Scientist: The target is NLP effector protein 10 from Plasmopara viticola: RYVYREDPDDSADPPNPGALHANPILIDVDDVQPFPQPRAITDSQKSALVYKPRLYIKSGCHPYPAVQANGSLSDGLQWKNFLRSPCPGSPKGSQVYSRSDWYEGKWAIMYAWYLPRALDRVTWLVNGHRHYWLWVVVWTDSPDPKTSTLLATSMPGVANNIHKYYPPKSKYVIREKTLKVKSYQNHILFIKHGLELTDRAGDFQDLVTWEQMTDEARAALSTFHRPEHAANPPLQDKRFYEVLEKAYPFDR

The starting design is a 65-residue minibinder: MTKLEIALAMIREKYGDDLEVYVRRYPVPSLDDPGEELIETNIYVYKDGYEYDYAYIVTPPEEAQ

Backbone model:
Amino acid sequence: RYVYREDPDDSADPPNPGALHANPILIDVDDVQPFPQPRAITDSQKSALVYKPRLYIKSGCHPYPAVQANGSLSDGLQWKNFLRSPCPGSPKGSQVYSRSDWYEGKWAIMYAWYLPRALDRVTWLVNGHRHYWLWVVVWTDSPDPKTSTLLATSMPGVANNIHKYYPPKSKYVIREKTLKVKSYQNHILFIKHGLELTDRAGDFQDLVTWEQMTDEARAALSTFHRPEHAANPPLQDKRFYEVLEKAYPFDR
Amino acid sequence: MTKLEIALAMIREKYGDDLEVYVRRYPVPSLDDPGEELIETNIYVYKDGYEYDYAYIVTPPEEAQ
């Protein structure tokens, strides 16, 4: 059943049916409380801190917390119009999430940032949706935070591509382990939000690893689903390994 | 077909016909020609009581119908 509605040109906002979301619980984007960065205990957790990238926001949304400890999720940001659609970051702070595992003989650390809105231009038509995830995979030779070395990194680009740096150039890396990553939108042919290595140092966000989240937060991220592929957390069990497969930069 | 009609057809191809669309228009300034007013035509896509997608088109006012 197709329903078309058209209102007079006025300042009233379009319907925002956030309150119709029953499961999981969604809350205002500005109310999501990030996890304070917990103390690292395991080698995996320590390694995630050691390799955490710096993020420079050149254009587009700043990263927001996606989930809080009780399992409530961000409702994202609706597009109003280009005059009234700021995406400056949450008053509660920012967050980066990680998940790690062995993959094809390499230690993979995925870092993921949540953006509450994305735009995607194909031609003269601009598309967009709530919820968008960007990721960086850092590939090391082991989970040992002291003895491991940075082998490669992979991240989504602005042209439906995956950048694979094997190895990344030293000018893009601080003290051989910390990548400098730029987040930006391409405005030439397609408006896509993506990442690339940069020589501009950005900022750190507080890290929480997949195993350090509460059970409620992990369950909420695991069950979240939207039709747009990039709206879904790359940390989910199936998606995590699908990303690692696509992102894998080494010869087989 | 107008750009709006084309965009609506693309949306129905993507999501099927079991959906509701809401269209709004906003005057916006031109970045290329100072003083010129353009129209941003916004399309919001709702399915099963949830907002799934958003799209917009920017045109001169005479093309925004």

Where does it sit?

Colleague: Every structure and outcome here is a model's prediction, untested by experiment. The binder's first strand pairs with the target's N-terminal strand, while its third strand and the preceding loop follow target V126 to G128, beside W79. Its helix covers target W124 and L125.

Scientist: Call the best design so far the reference. What does R25->I do in the first strand?

Colleague: It is expected to hurt. Binder R25 forms a salt bridge with target E6, which isoleucine cannot replace. That may be why the variant has no reliable placement.

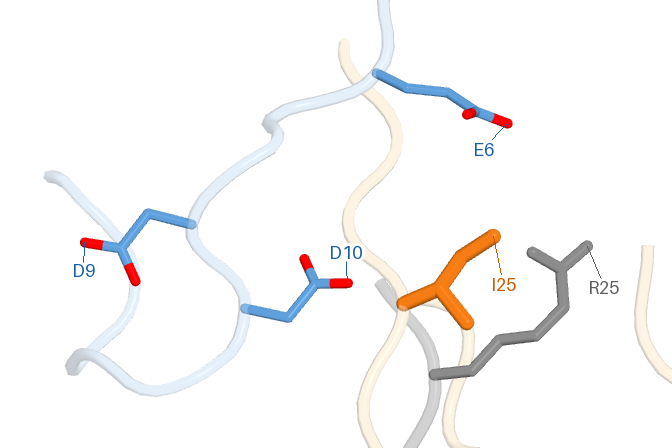
R25->I near target E6, D9 and D10, with the old side chain gray, the new one orange and target residues blue. Only one of the repeated predictions is pictured each time, with dashes for its possible hydrogen bonds; the text counts only contacts that most of the models share.

Scientist: And L19->Y, in the same strand?

Colleague: The calculation strongly disfavors it. Leucine rests against target Y2 while its backbone pairs with R1 and V3. No convincing complex emerges with tyrosine, whose ring may be too bulky here.

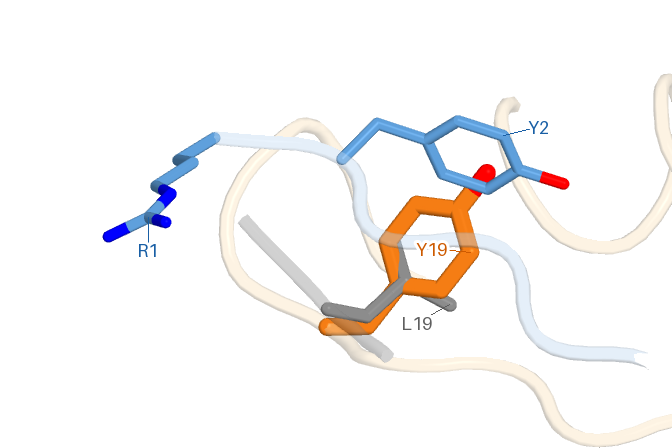
L19->Y overlaid on the reference pose, beside target R1 and Y2.

Scientist: What about I6->D, A7->R and K14->R in the helix, with E20->R in the first strand?

Colleague: Predicted binding is far worse, and the pose is uncertain. Binder I6 and A7 cover target W124 and L125, hydrophobic partners that probably suit charges poorly. K14->R keeps the charge facing target E228, but E20->R reverses the one paired with target R5. No single change can be blamed.

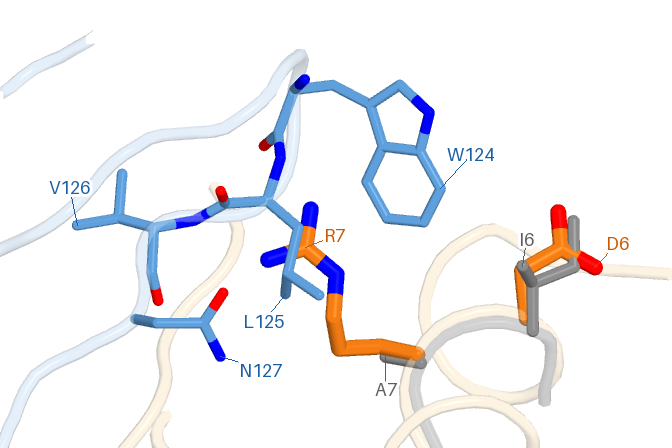
A7->R and I6->D overlaid on the reference pose, by target W124 to N127.

Scientist: Suppose we combine R24->M in the first strand with the loop changes E51->G and Y54->I?

Colleague: That is expected to hurt badly. In the reference, R24 hydrogen-bonds to the backbone of target D10 and A12, E51 engages target Q78 and R130, and Y54 lies against target W79. The replacements lack those polar groups and that ring, which may explain the unresolved pose.

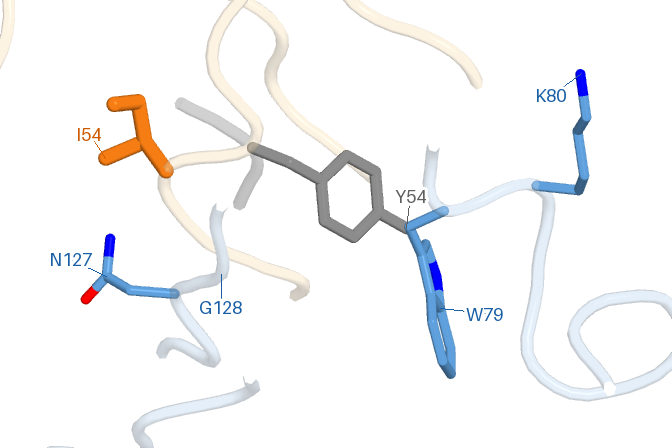
Y54->I overlaid on the reference pose, near target W79, K80, N127 and G128.

Scientist: How about N42->V in the second strand, Y54->P in the loop and A55->Y in the third strand?

Colleague: This trial is strongly favored by the calculation and becomes the reference. Where alanine only grazes the target, Y55 lies against its L125 and N127. P54 keeps the backbone bond to target G128 and adds one to N127, and binder D53 now engages target N127, G128 and H129. V42 gives up a hydrogen bond to target K80, and the salt bridges to target E228 and R5 disappear. A stiffer loop and fuller packing plausibly outweigh those losses, though no change is isolated.

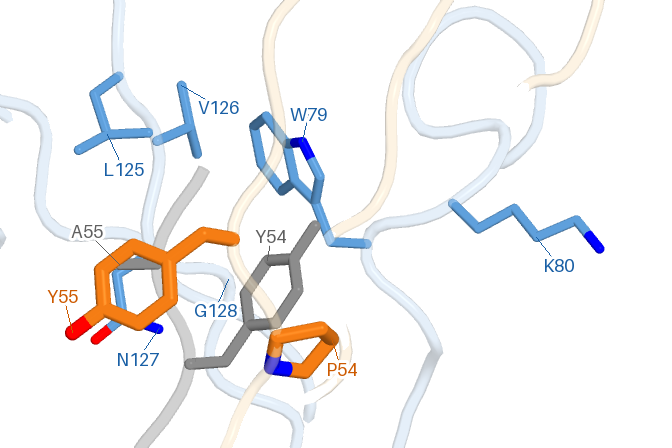
Y54->P and A55->Y with target W79, K80 and L125 to G128.

Scientist: What happens with L31->V, Y50->F, Y52->R and D53->M, all in loops?

Colleague: The design is predicted to bind far worse and cannot be placed reliably. In the reference, L31 touches target L83, Y50 makes little contact, and Y52 leans on target P227 and E228. Methionine cannot reproduce D53's polar links to target H129 and R226, one possible cause among several.

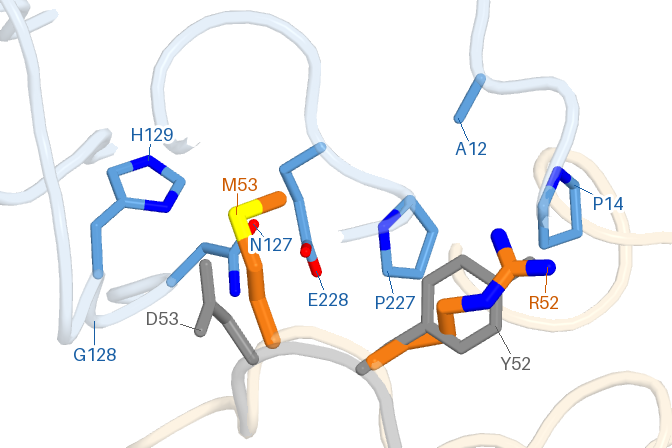
D53->M and Y52->R overlaid on the reference pose, near target H129, P227 and E228.

Scientist: And Y52->W alone?

Colleague: It is expected to help, and is carried forward. Tryptophan meets the same target residues, P227 and E228, and its broader ring may cover them better. Elsewhere, binder R24 gains a salt bridge with target D13, and binder Y50 reaches target H225.

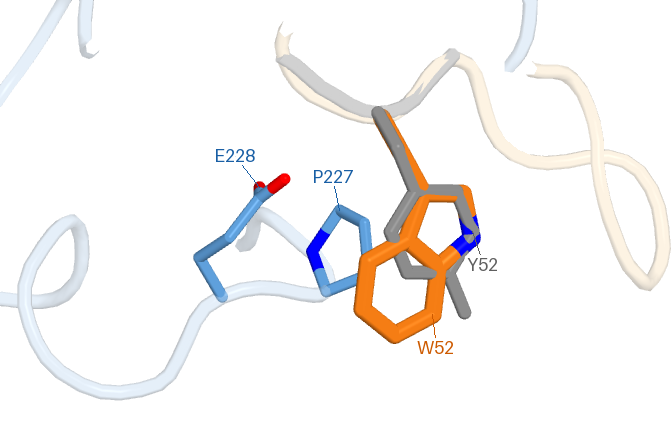
Y52->W beside target P227 and E228, with the old binder overlaid on the new pose.

Scientist: What of L31->E and V42->N, with Y56->F in the third strand?

Colleague: Together they are heavily disfavored by the calculation. E31 loses leucine's contacts with target F82 and R84, and N42 only brushes the surface. F56 reaches target L83 but lacks the hydroxyl that bonds to Q78. Binder W52 also slips off target E228, so the cost may be spread around.

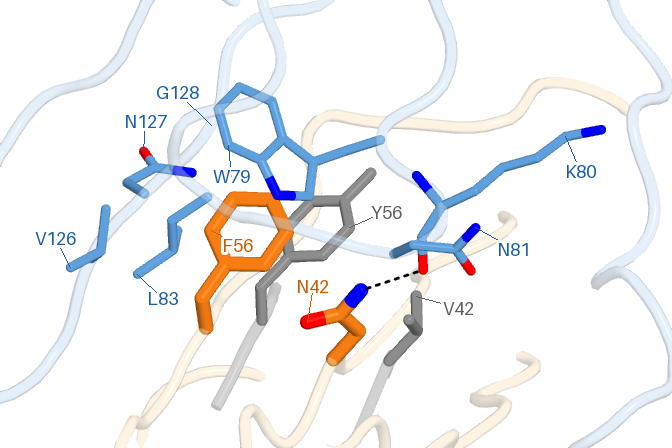
Y56->F and V42->N among target W79, K80, N81, L83 and V126.

Scientist: Take L4->A in the helix, R25->E in the first strand, and D18->E and E51->N in loops.

Colleague: Much worse binding is predicted, with no dependable pose. Binder L4 and E51 hardly touch the target now, and D18 contacts its R1 through the backbone. I suspect R25->E, which puts a negative charge opposite target E6. That would fit the result for isoleucine there.

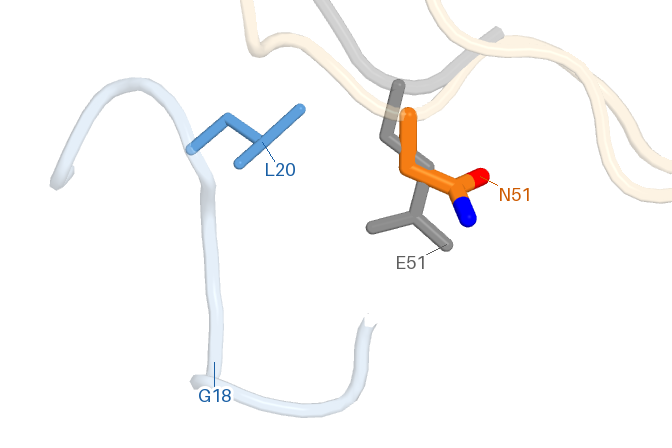
E51->N overlaid on the reference pose, near target G18 and L20.

Scientist: What does Y56->F do by itself?

Colleague: It is expected to hurt greatly. The ring stays on target W79 and the backbone still pairs with V126, but the hydrogen bond to Q78 and the packing against V126 and G128 go. In this setting, the hydroxyl may help seat the ring.

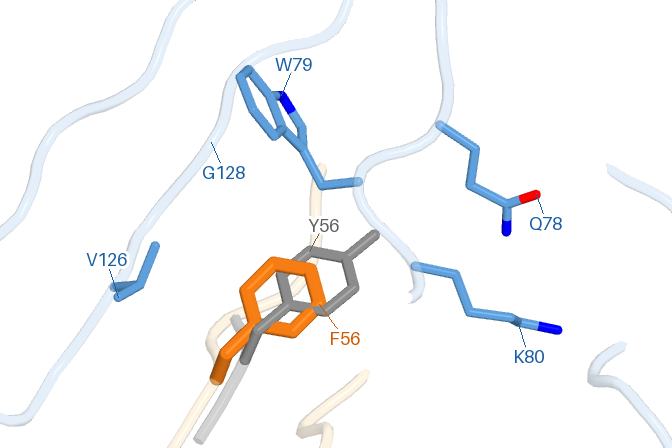
Y56->F with target Q78, W79, K80, V126 and G128.

Scientist: And D53->G, in the loop?

Colleague: The calculation disfavors it sharply, and the binder's position becomes uncertain. Although close to the like charge of target E228, aspartate hydrogen-bonds to H129 and nestles against G128. Glycine removes that side chain and probably loosens the loop.

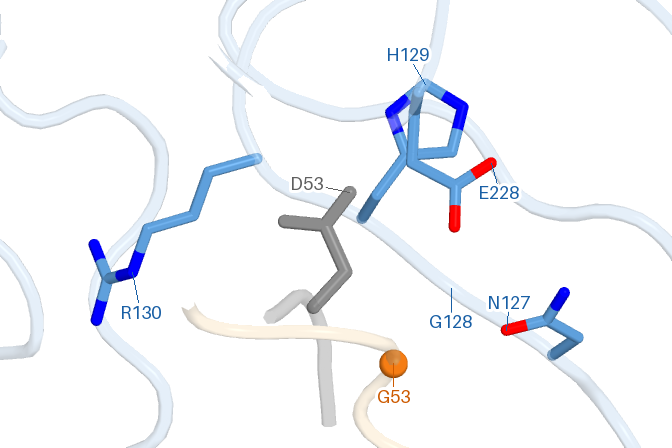
D53->G beside target N127 to R130 and E228.

Scientist: How does D53->E fare with the strand changes Y22->F, R25->H and I57->P?

Colleague: Far worse in predicted binding, with no trustworthy pose. Phenylalanine could preserve Y22's packing against target R5 and P14. However, glutamate may be too long beside target H129, and histidine is a poor salt-bridge partner for target E6. Proline may also distort the strand where I57 meets target W124 and L125.

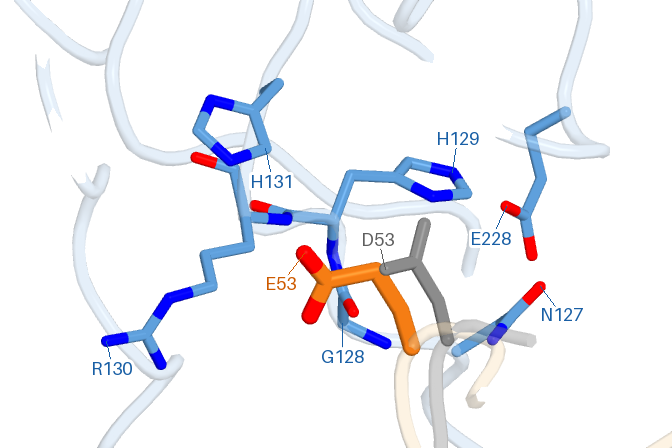
D53->E overlaid on the reference pose, by target N127 to H131 and E228.

Scientist: What about Y22->V and Y26->I in the first strand, plus Y56->F?

Colleague: That set is strongly disfavored by the calculation. It removes the ring lying on target R5 and P14 and the hydroxyl bonded to target Q78, while binder Y26 has no stable contact to lose. Without a reliable pose, the cause remains open.

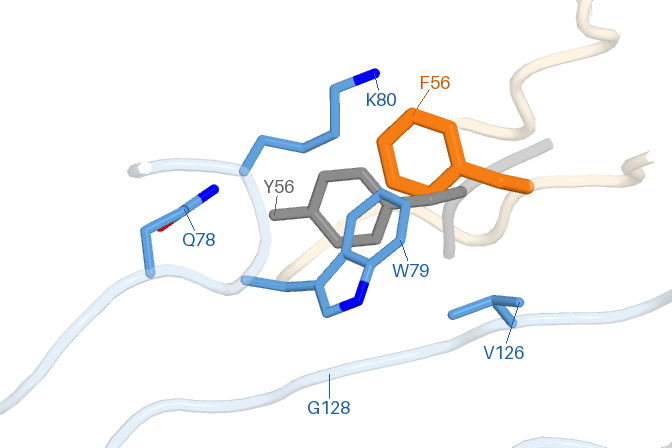
Y56->F near target Q78, W79, K80, V126 and G128.

Scientist: And L19->I, Y22->V, L31->E and Y56->F together?

Colleague: This combination is predicted to bind better and becomes the reference. I19 keeps leucine's packing against target Y2, while V22 makes little contact. E31 forms a salt bridge with target R84, and binder E20 regains its bridge to target R5. F56 loses the bond to target Q78 but sits among W79, F82, L83, V126 and G128. That fuller hydrophobic contact may offset the missing hydroxyl. Most of these changes also occur in disfavored trials, and the contacts don't reveal why they settle differently here.

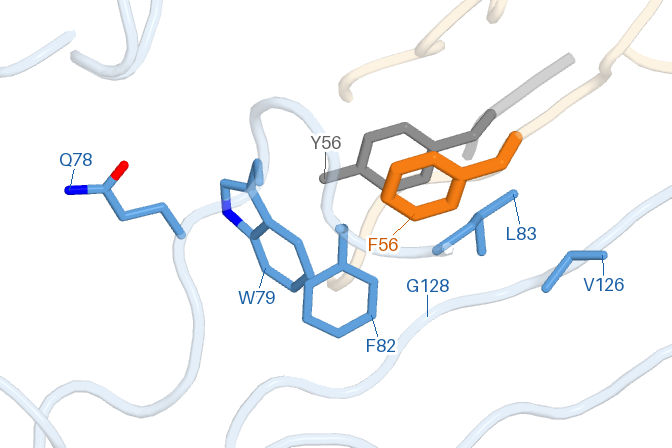
Y56->F among target Q78, W79, F82, L83, V126 and G128.

Scientist: What follows from D17->R and P54->S in loops, with I57->N in the third strand?

Colleague: They are expected to hurt considerably. R17 loses the backbone pairing with target Y2, and S54 the bond to target N127. Polar N57 keeps target W124 but leaves L125, as do binder A7 and M10. Uncovering that leucine may cost more than binder K14's restored salt bridge to target E228 returns.

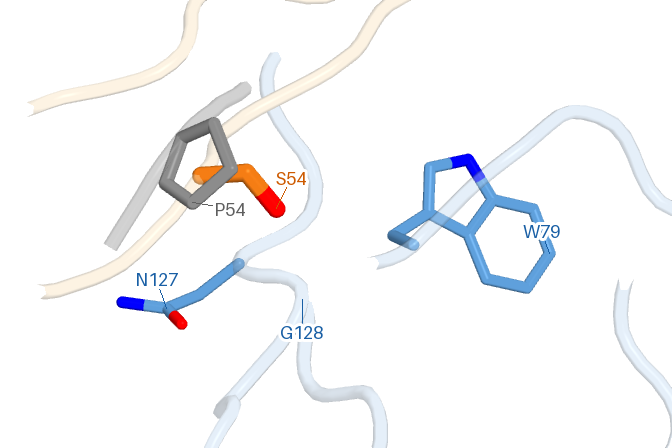
P54->S beside target W79, N127 and G128.

Scientist: Which design comes out best overall?

Colleague: The one carrying L19->I, Y22->V, L31->E, N42->V, Y52->W, Y54->P, A55->Y and Y56->F. It has a confidently modelled interface and is predicted to bind far better than the start: MTKLEIALAMIREKYGDDIEVVVRRYPVPSEDDPGEELIETVIYVYKDGYEWDPYFIVTPPEEAQ

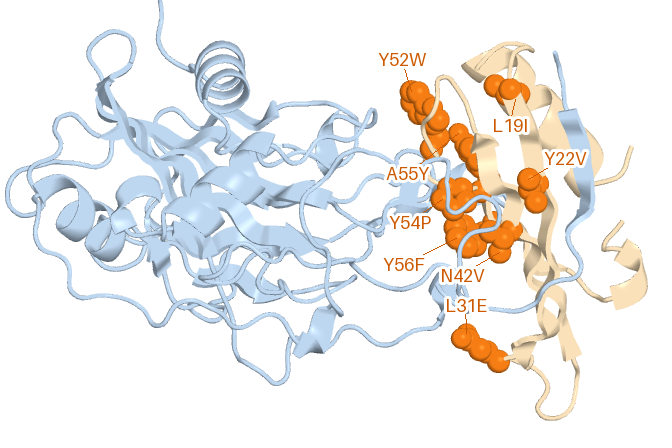
The final complex, with the target pale blue, the binder pale orange and side chains that differ from the start as orange spheres.

Scientist: So what does this target want from a binder?

Colleague: The predictions favor backbone pairing through binder positions 19, 21, 23, 54 and 56, with nonpolar residues at 6, 7, 10 and 57 covering target W124 and L125. They favor arginine at 25 opposite target E6, tryptophan at 52 on target P227, and aspartate at 53 beside target H129. Binder P54 and Y55 are favored as part of a group. Position 56 is aromatic throughout, against target W79, but phenylalanine is favored only alongside binder I19, V22 and E31.

The predictions argue against tyrosine at 19, dropping the positive charge at 25, replacing D53, or making Y56->F alone. Less certainly, since those changes come in groups, they also disfavor charged or polar residues at 6, 7 and 57.